# Reading the interface of a minibinder for a clostridial Spo0A-domain protein

An isoleucine on one of the target's helices offers a branched, greasy side chain for a binder to close around, with a methionine one turn away. The target is a sporulation initiation factor Spo0A C-terminal domain-containing protein from Clostridia, and the design is a 93-residue minibinder. Every structure and ranking here is computed, and none has been measured in a lab.

Target sequence: MHRLYYYFANTGFYDLLPAAMQLAIELGYSPEEMIEAVCKVADKARHYPPTKNRAAWFATVFREKLGEARAEMLAIKKRRLL

Starting binder sequence: SIREALEYLLERLFERVDLSEDEKDRIRERLREGYKRFRDDDFEADRENGRVKIPGEWMPVEDLANLFAETFKGLKSPEKYADAILLFIEAMQ

The predicted pose of the binder on its target:
């Protein structure tokens, strides 16, 4: 288990993997984007931890981080084409 | 084999969710189309010990069934149900 499950377990969000998969399917995101996004969520949680309703906080932040991860990956692809 | 592993997983999963036979067939068909890109040798079923290999790692089939049953609650079509399973497989590689 070296990919999606591992990263969700190690960041402490393994209980939210079903919600994360739902978002990724609905919005059309890849496993790689999900892994990057959960790492970004974990970093944000270190500085601005949720105080209530952890699941709702995660859904909002993870959605934001999916978009950031996609933007980063698209930028990398553009550099490789140049 | 992919067929053996996914048949076993679906047996356990379909006990947890209320799906029509048409919906189940749509899931099977989309899975069949989607898993052609994966290596058959990476998948196995172990019914005696209640586990499947998907891919490259043995996992309790009941844990996977629970994961997907929970994931399905937020999805709205059998095609998306199949896509969630395929997403998980892709992520394991």
């Amino acid at each position: 288990m070296h990919r999606l499950y591992y990263y969700f377990a190690n960041t402490g969000f393994y209980d939210l993997l079903p919600a994360a998969m739902q978002l990724a399917i609905e919005l059309g995101y890849s496993p790689e984007e999900m892994i990057e996004a959960v790492c970004k969520v974990a970093d944000k949680a270190r500085h601005y931890p949720p105080t209530k309703n952890r699941a709702a906080w995660f859904a909002t932040v993870f959605r934001e981080k999916l978009g950031e991860a996609r933007a980063e990956m698209l930028a990398i692809k553009k550099r490789r084409l140049l | 084999s992919i067929r053996e592993a996914l048949e076993y997983l679906l047996e356990r999963l379909f006990e947890r969710v209320d799906l029509s036979e048409d919906e189940k067939d749509r899931i099977r068909e989309r899975l069949r189309e989607g898993y052609k890109r994966f290596r058959d040798d990476d998948f196995e079923a172990d019914r005696e010990n209640g586990r499947v290999k998907i891919p490259g790692e043995w996992m309790p089939v009941e844990d996977l069934a629970n994961l997907f049953a929970e994931t399905f609650k937020g999805l709205k079509s059998p095609e998306k149900y199949a896509d969630a399973i395929l997403l998980f497989i892709e992520a394991m590689q």

At the start, the binder's third helix lies against target Leu17, Pro18, Met21 and Gln22. The following loop meets target Ile25 and Glu26, and the fourth helix continues past Ile25 to target Leu4, Pro31 and Met34. Each step makes one mutation in the running best, and only a mutation that ranks better is carried forward.

## The third and fourth helices

Step 1 changes binder alanine 91 to valine, and the design ranks worse. Ala91, on the fourth helix, rests against target Leu4 and Pro31, whereas the valine variant cannot be placed with confidence. The space may be too tight for two more methyl groups.

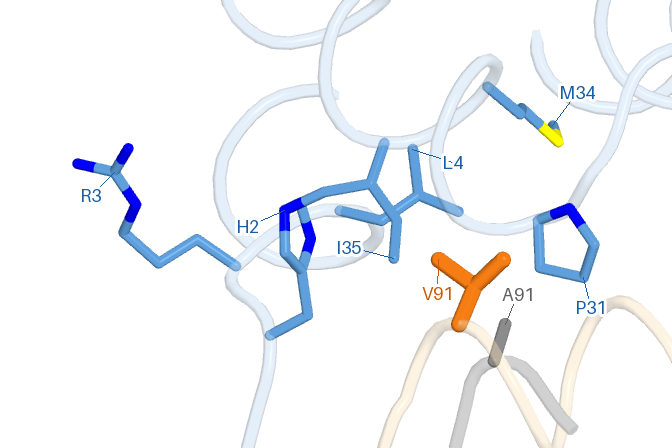
Alanine 91 (gray) to valine (orange), with target residues including Leu4, Pro31 and Met34 in blue. The close-ups each come from a single predicted structure, whose polar contacts are dashed; the text counts only contacts that most of the models share.

In step 2, binder lysine 80 to alanine ranks worse. Lys80 leans on target Ile25 from the fourth helix, and with alanine the predicted complex is uncertain. Lysine has a long hydrocarbon stem beneath its charge, which probably gives cover that alanine cannot.

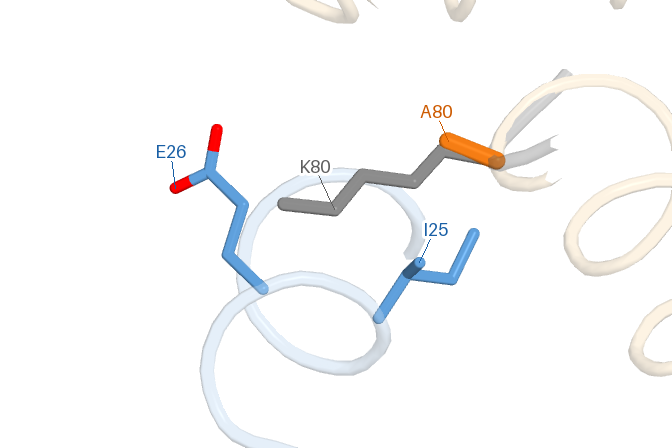
Lysine 80 to alanine, beside target Ile25 and Glu26.

Binder threonine 71 to valine, step 3, leaves the ranking about level and is not kept. Both residues sit against target Pro18 and Met21 and make a backbone hydrogen bond to Gln22. Binder Lys76 also gains packing and a backbone hydrogen bond with target Glu26. Valine has nearly threonine's shape, so the hydroxyl seems dispensable.

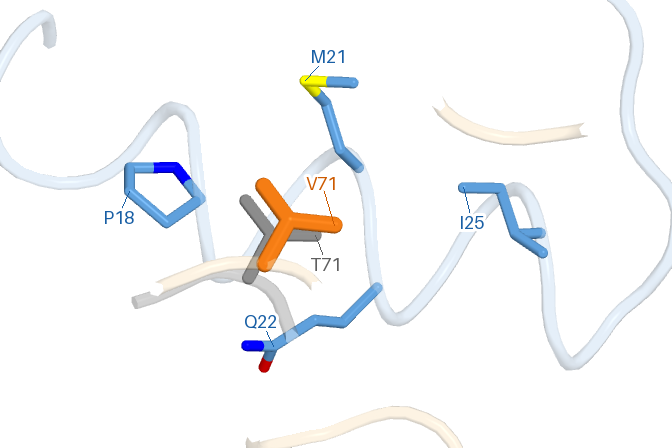
Threonine 71 to valine, among target Pro18, Met21, Gln22 and Ile25.

Step 4, binder lysine 73 to histidine, ranks worse. Lys73, on the third helix, only grazes target Gln22, yet the variant has no reliable placement. So faint a contact does not explain the drop.

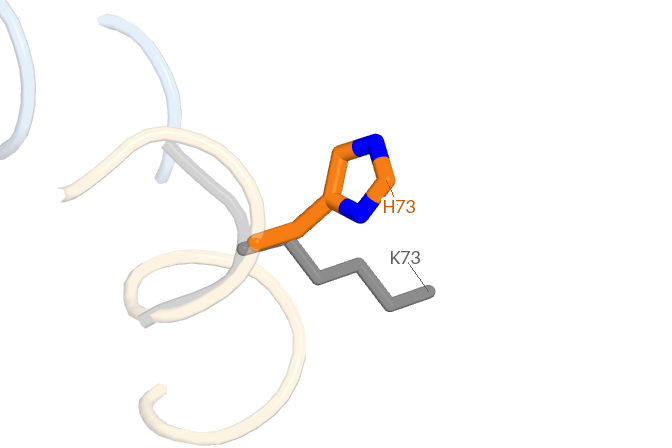
Lysine 73 to histidine, with no target residue near enough to draw.

With binder glycine 74 to asparagine in step 5, the design ranks far worse. Gly74 ends the third helix, just brushing target Gln22 and Glu26, and asparagine leaves the docking unresolved. Glycine needs little room and adopts unusual backbone angles, and either property could matter here.

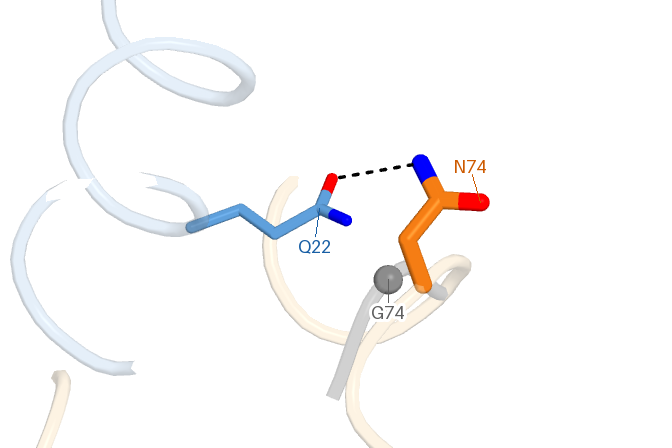
Glycine 74 to asparagine, next to target Gln22.

Step 6 takes binder alanine 84 to isoleucine and ranks far worse. From the fourth helix, Ala84 lightly touches target Met21 and Ile25; with isoleucine, no convincing complex emerges. A light contact need not mean spare room, and the larger residue probably crowds its neighbors.

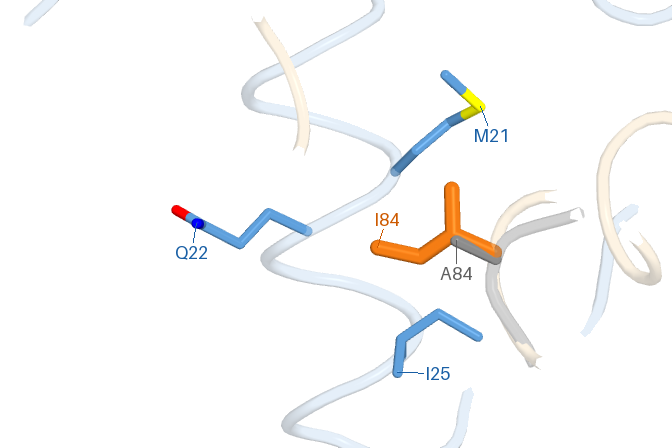
Alanine 84 to isoleucine, facing target Met21, Gln22 and Ile25.

## The connecting loop and its flanking helices

In step 7, binder lysine 76 to glycine ranks about the same, so lysine stays. This loop residue skims target Glu26, while glycine makes no lasting contact. The side chain appears to contribute little.

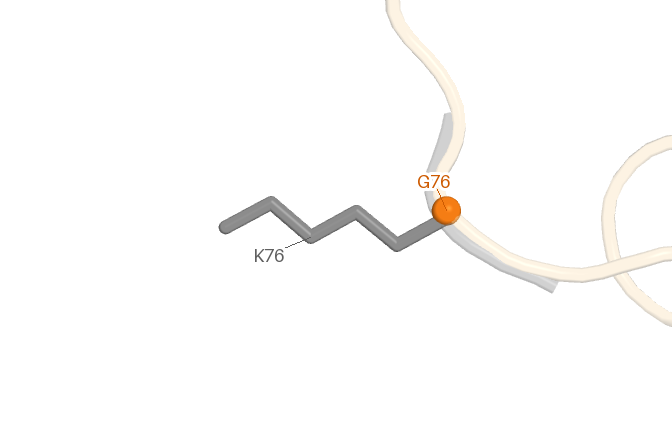
Lysine 76 to glycine, with no target residue within drawing range.

Step 8 changes binder threonine 71 to leucine, which ranks far worse. The fit against target Pro18, Met21 and Gln22 gives way to an uncertain arrangement. Threonine and the tolerated valine are both compact and branch at the beta carbon, next to the backbone. Leucine reaches farther and likely overfills the space.

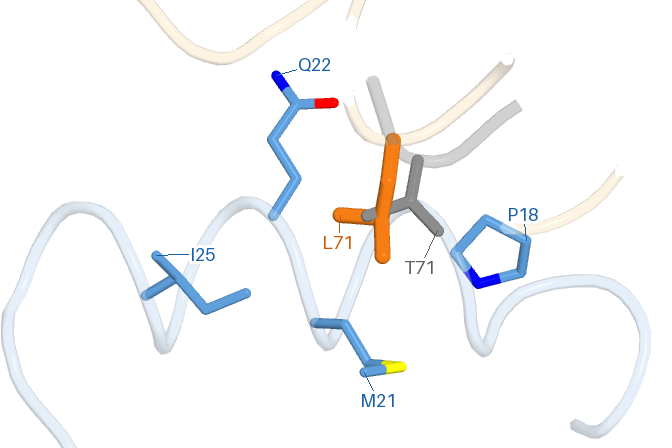
Threonine 71 to leucine, among target Pro18, Met21, Gln22 and Ile25.

Binder glutamate 90 to tryptophan, step 9, makes little difference to the ranking and is set aside. Either residue lies against target Pro31 from the fourth helix. When such different side chains serve equally, the position is probably on the exposed rim.

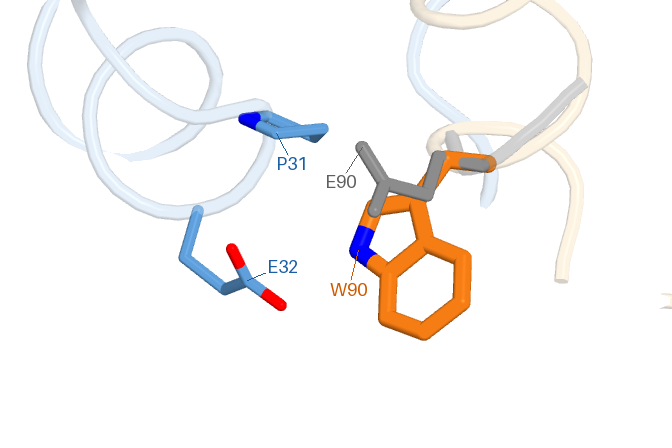
Glutamate 90 to tryptophan, by target Pro31 and Glu32.

Step 10, binder methionine 92 to leucine, ranks worse. Near the end of the fourth helix, Met92 makes glancing contact with target Met1 and Arg3, and the leucine variant is not confidently docked. A branched, nonpolar side chain may suit this spot poorly, though the contacts offer little evidence.

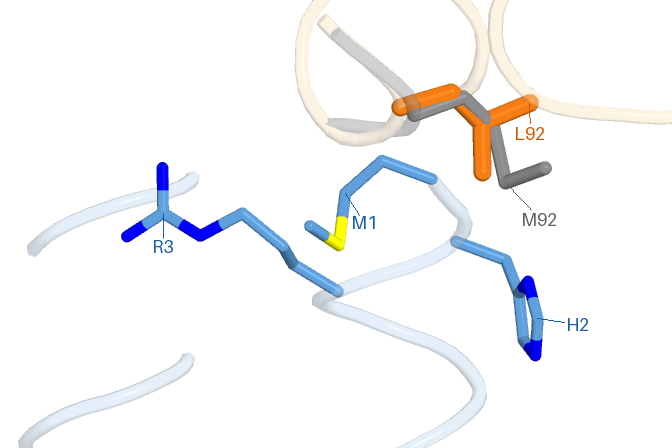
Methionine 92 to leucine, near target Met1, His2 and Arg3.

Changing binder phenylalanine 68 to methionine in step 11 ranks far worse. Phe68 presses on target Met21 from the third helix, and its replacement leaves the binder's position in doubt. Aromatic rings pair well with methionine's sulfur, and a flexible chain may be a poor substitute for that flat face.

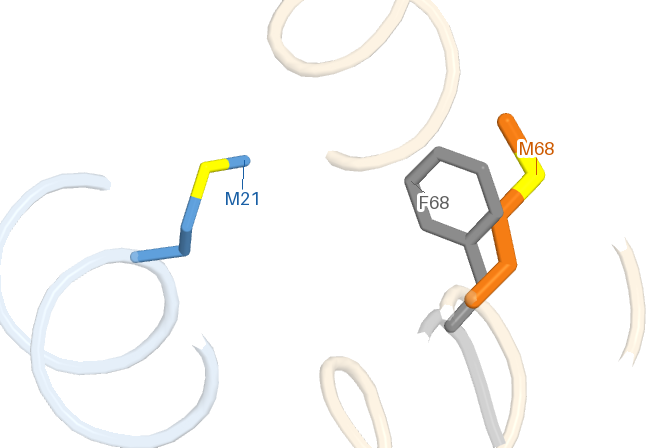
Phenylalanine 68 to methionine, opposite target Met21.

In step 12, binder leucine 75 to valine ranks far worse. Leu75 reaches from the loop onto target Ile25 and Glu26, while valine yields no dependable complex. Being a carbon shorter, it may fail to span the gap.

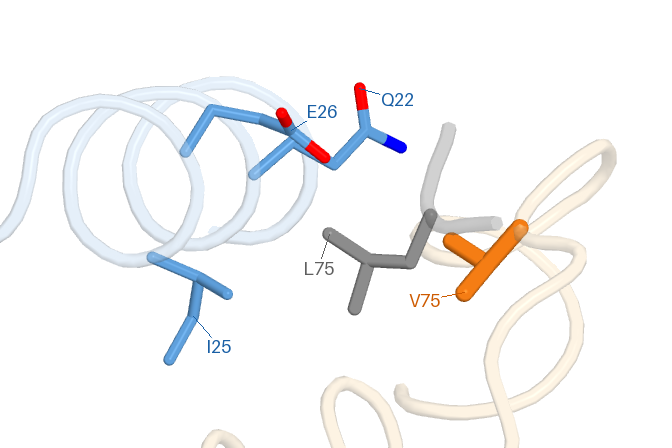
Leucine 75 to valine, with the variant overlaid on the earlier design's pose beside target Gln22, Ile25 and Glu26.

Step 13 turns binder lysine 76 to tyrosine, and the ranking holds roughly steady. Tyrosine skims target Glu26 as lysine does, and binder Met92 gains packing against target Arg3. The mutation is not kept, but together with the glycine result it suggests a permissive position.

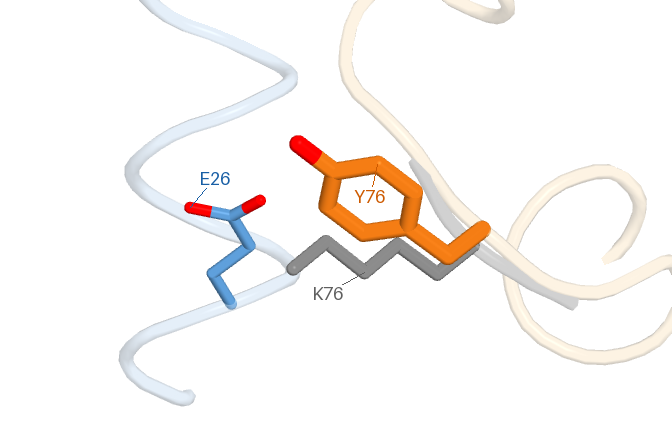
Lysine 76 to tyrosine, near target Glu26.

Binder lysine 80 to tyrosine ranks worse in step 14. Where lysine lies along target Ile25, tyrosine gives no trustworthy placement. With both alanine and a rigid ring falling behind, a long, flexible or charged side chain seems preferred.

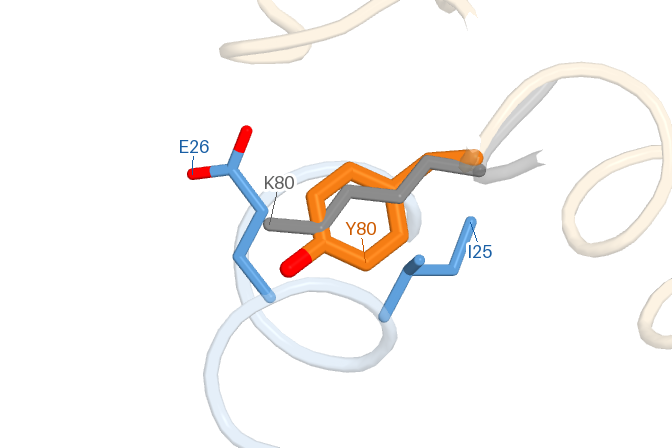
Lysine 80 to tyrosine, beside target Ile25 and Glu26.

Step 15, binder leucine 75 to isoleucine, ranks far worse. The packing on target Ile25 and Glu26 again gives way to an unsettled prediction. Isoleucine matches leucine in size, so lost bulk cannot be the whole story. Both it and valine branch next to the backbone, which points to shape.

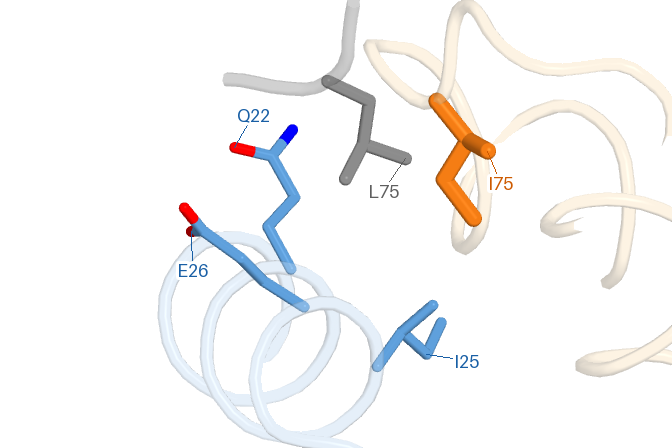
Leucine 75 to isoleucine, against target Gln22, Ile25 and Glu26.

## The patch around target Pro31 and the target's N-terminus

Step 16 changes binder leucine 87 to phenylalanine, and the design ranks better. Leu87, on the fourth helix, contacts target Ile25, Pro31 and Met34. The ring keeps these and adds Ala24 and Ser30, apparently filling a largely nonpolar hollow more completely. Binder Phe88 also reaches target Leu4, while binder Lys80 leaves target Ile25 and binder Ala91 leaves target Pro31. This variant becomes the running best.

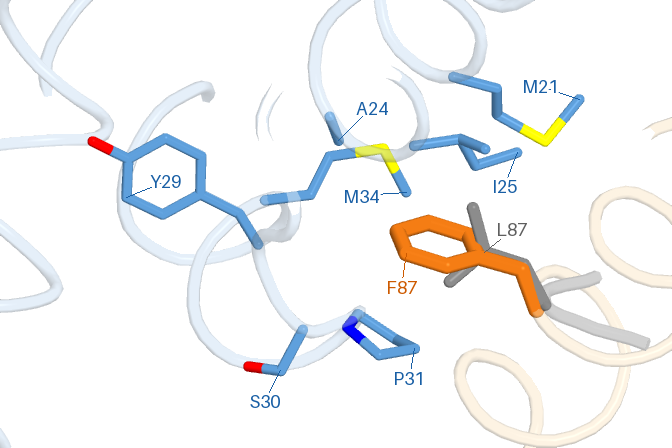
Leucine 87 to phenylalanine, with target Ala24, Ile25, Ser30, Pro31 and Met34.

In step 17, binder glutamate 57 to aspartate ranks about level with the Phe87 design. Glu57, in an earlier loop, has no persistent target contact, and aspartate merely brushes target His2. The charge is unchanged and little else seems to differ, so glutamate stays.

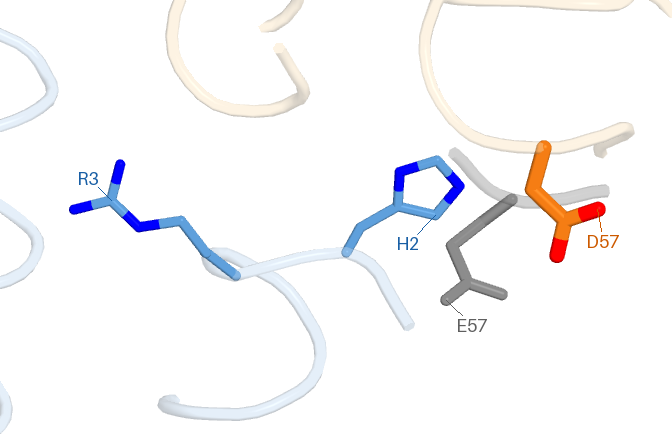
Glutamate 57 to aspartate, near target His2 and Arg3.

Binder methionine 92 to asparagine, step 18, ranks far better. In the running best, Met92 only grazes target His2 and Tyr5. Asn92 settles against His2 and hydrogen-bonds to the backbone of target Arg3. Its short amide offers polar pairing that methionine and leucine lack, which plausibly explains the gain.

The neighbors adjust too. Binder Phe87 reaches target Leu4, and binder Phe88 gains packing and a backbone hydrogen bond with target His2 while leaving Met21. Binder Thr71 loses its contact with target Pro18. Asn92 joins Phe87 in the running best.

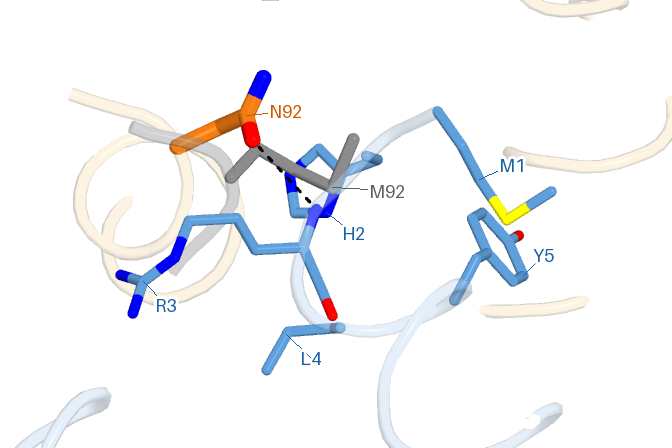
Methionine 92 to asparagine, alongside target Met1 through Tyr5.

Step 19 takes binder phenylalanine 87 to histidine and ranks worse. Histidine retains target Ile25, Ser30, Pro31 and Met34 but loses Leu4 and Ala24. Binder Phe88 also loses target Leu4, while binder Lys80 returns to target Ile25. A smaller, more polar ring seems to fill this hollow less well, so phenylalanine stays.

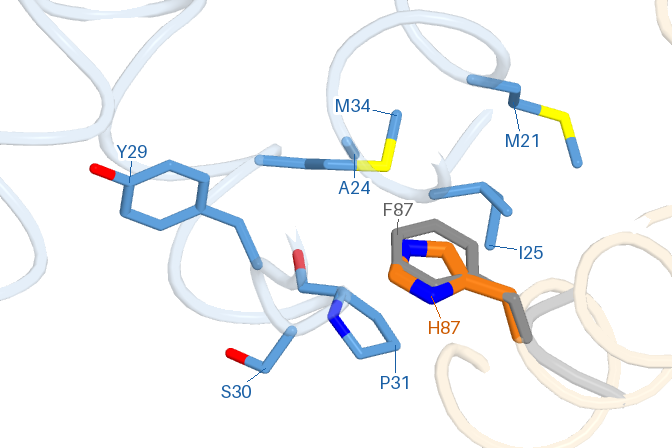
Phenylalanine 87 to histidine, with target Ala24, Ile25, Ser30, Pro31 and Met34.

## The whole interface

The best design overall carries leucine 87 to phenylalanine and methionine 92 to asparagine. It ranks far better than the start, and its interface is predicted with confidence.

Final binder sequence: SIREALEYLLERLFERVDLSEDEKDRIRERLREGYKRFRDDDFEADRENGRVKIPGEWMPVEDLANLFAETFKGLKSPEKYADAILFFIEANQ

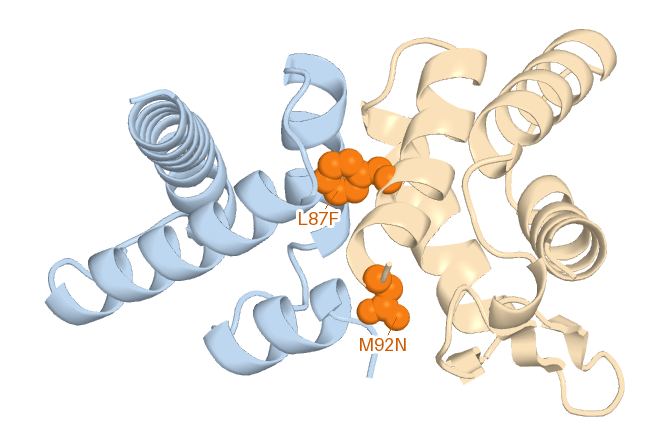
The final complex, with the target pale blue, the binder pale orange and the side chains changed from the start as orange spheres.

The predictions favor a binder that covers the nonpolar surface around target Met21, Ile25, Pro31 and Met34 and gives the target's N-terminal backbone a polar partner. On the binder, that means a large nonpolar ring at 87 and a short amide at 92. They also favor keeping Phe68, Leu75 against target Ile25, and a compact threonine or valine at 71 against target Met21.

Binder positions 76 and 90 look tolerant. The changes to avoid, as computed in the starting design, are extra bulk at binder Gly74, Ala84 and Ala91, beta branching at 75, leucine at 71 or 92, and the replacements tried for Lys73 and Lys80. Across this site, the shape of a side chain appears to matter as much as how greasy it is.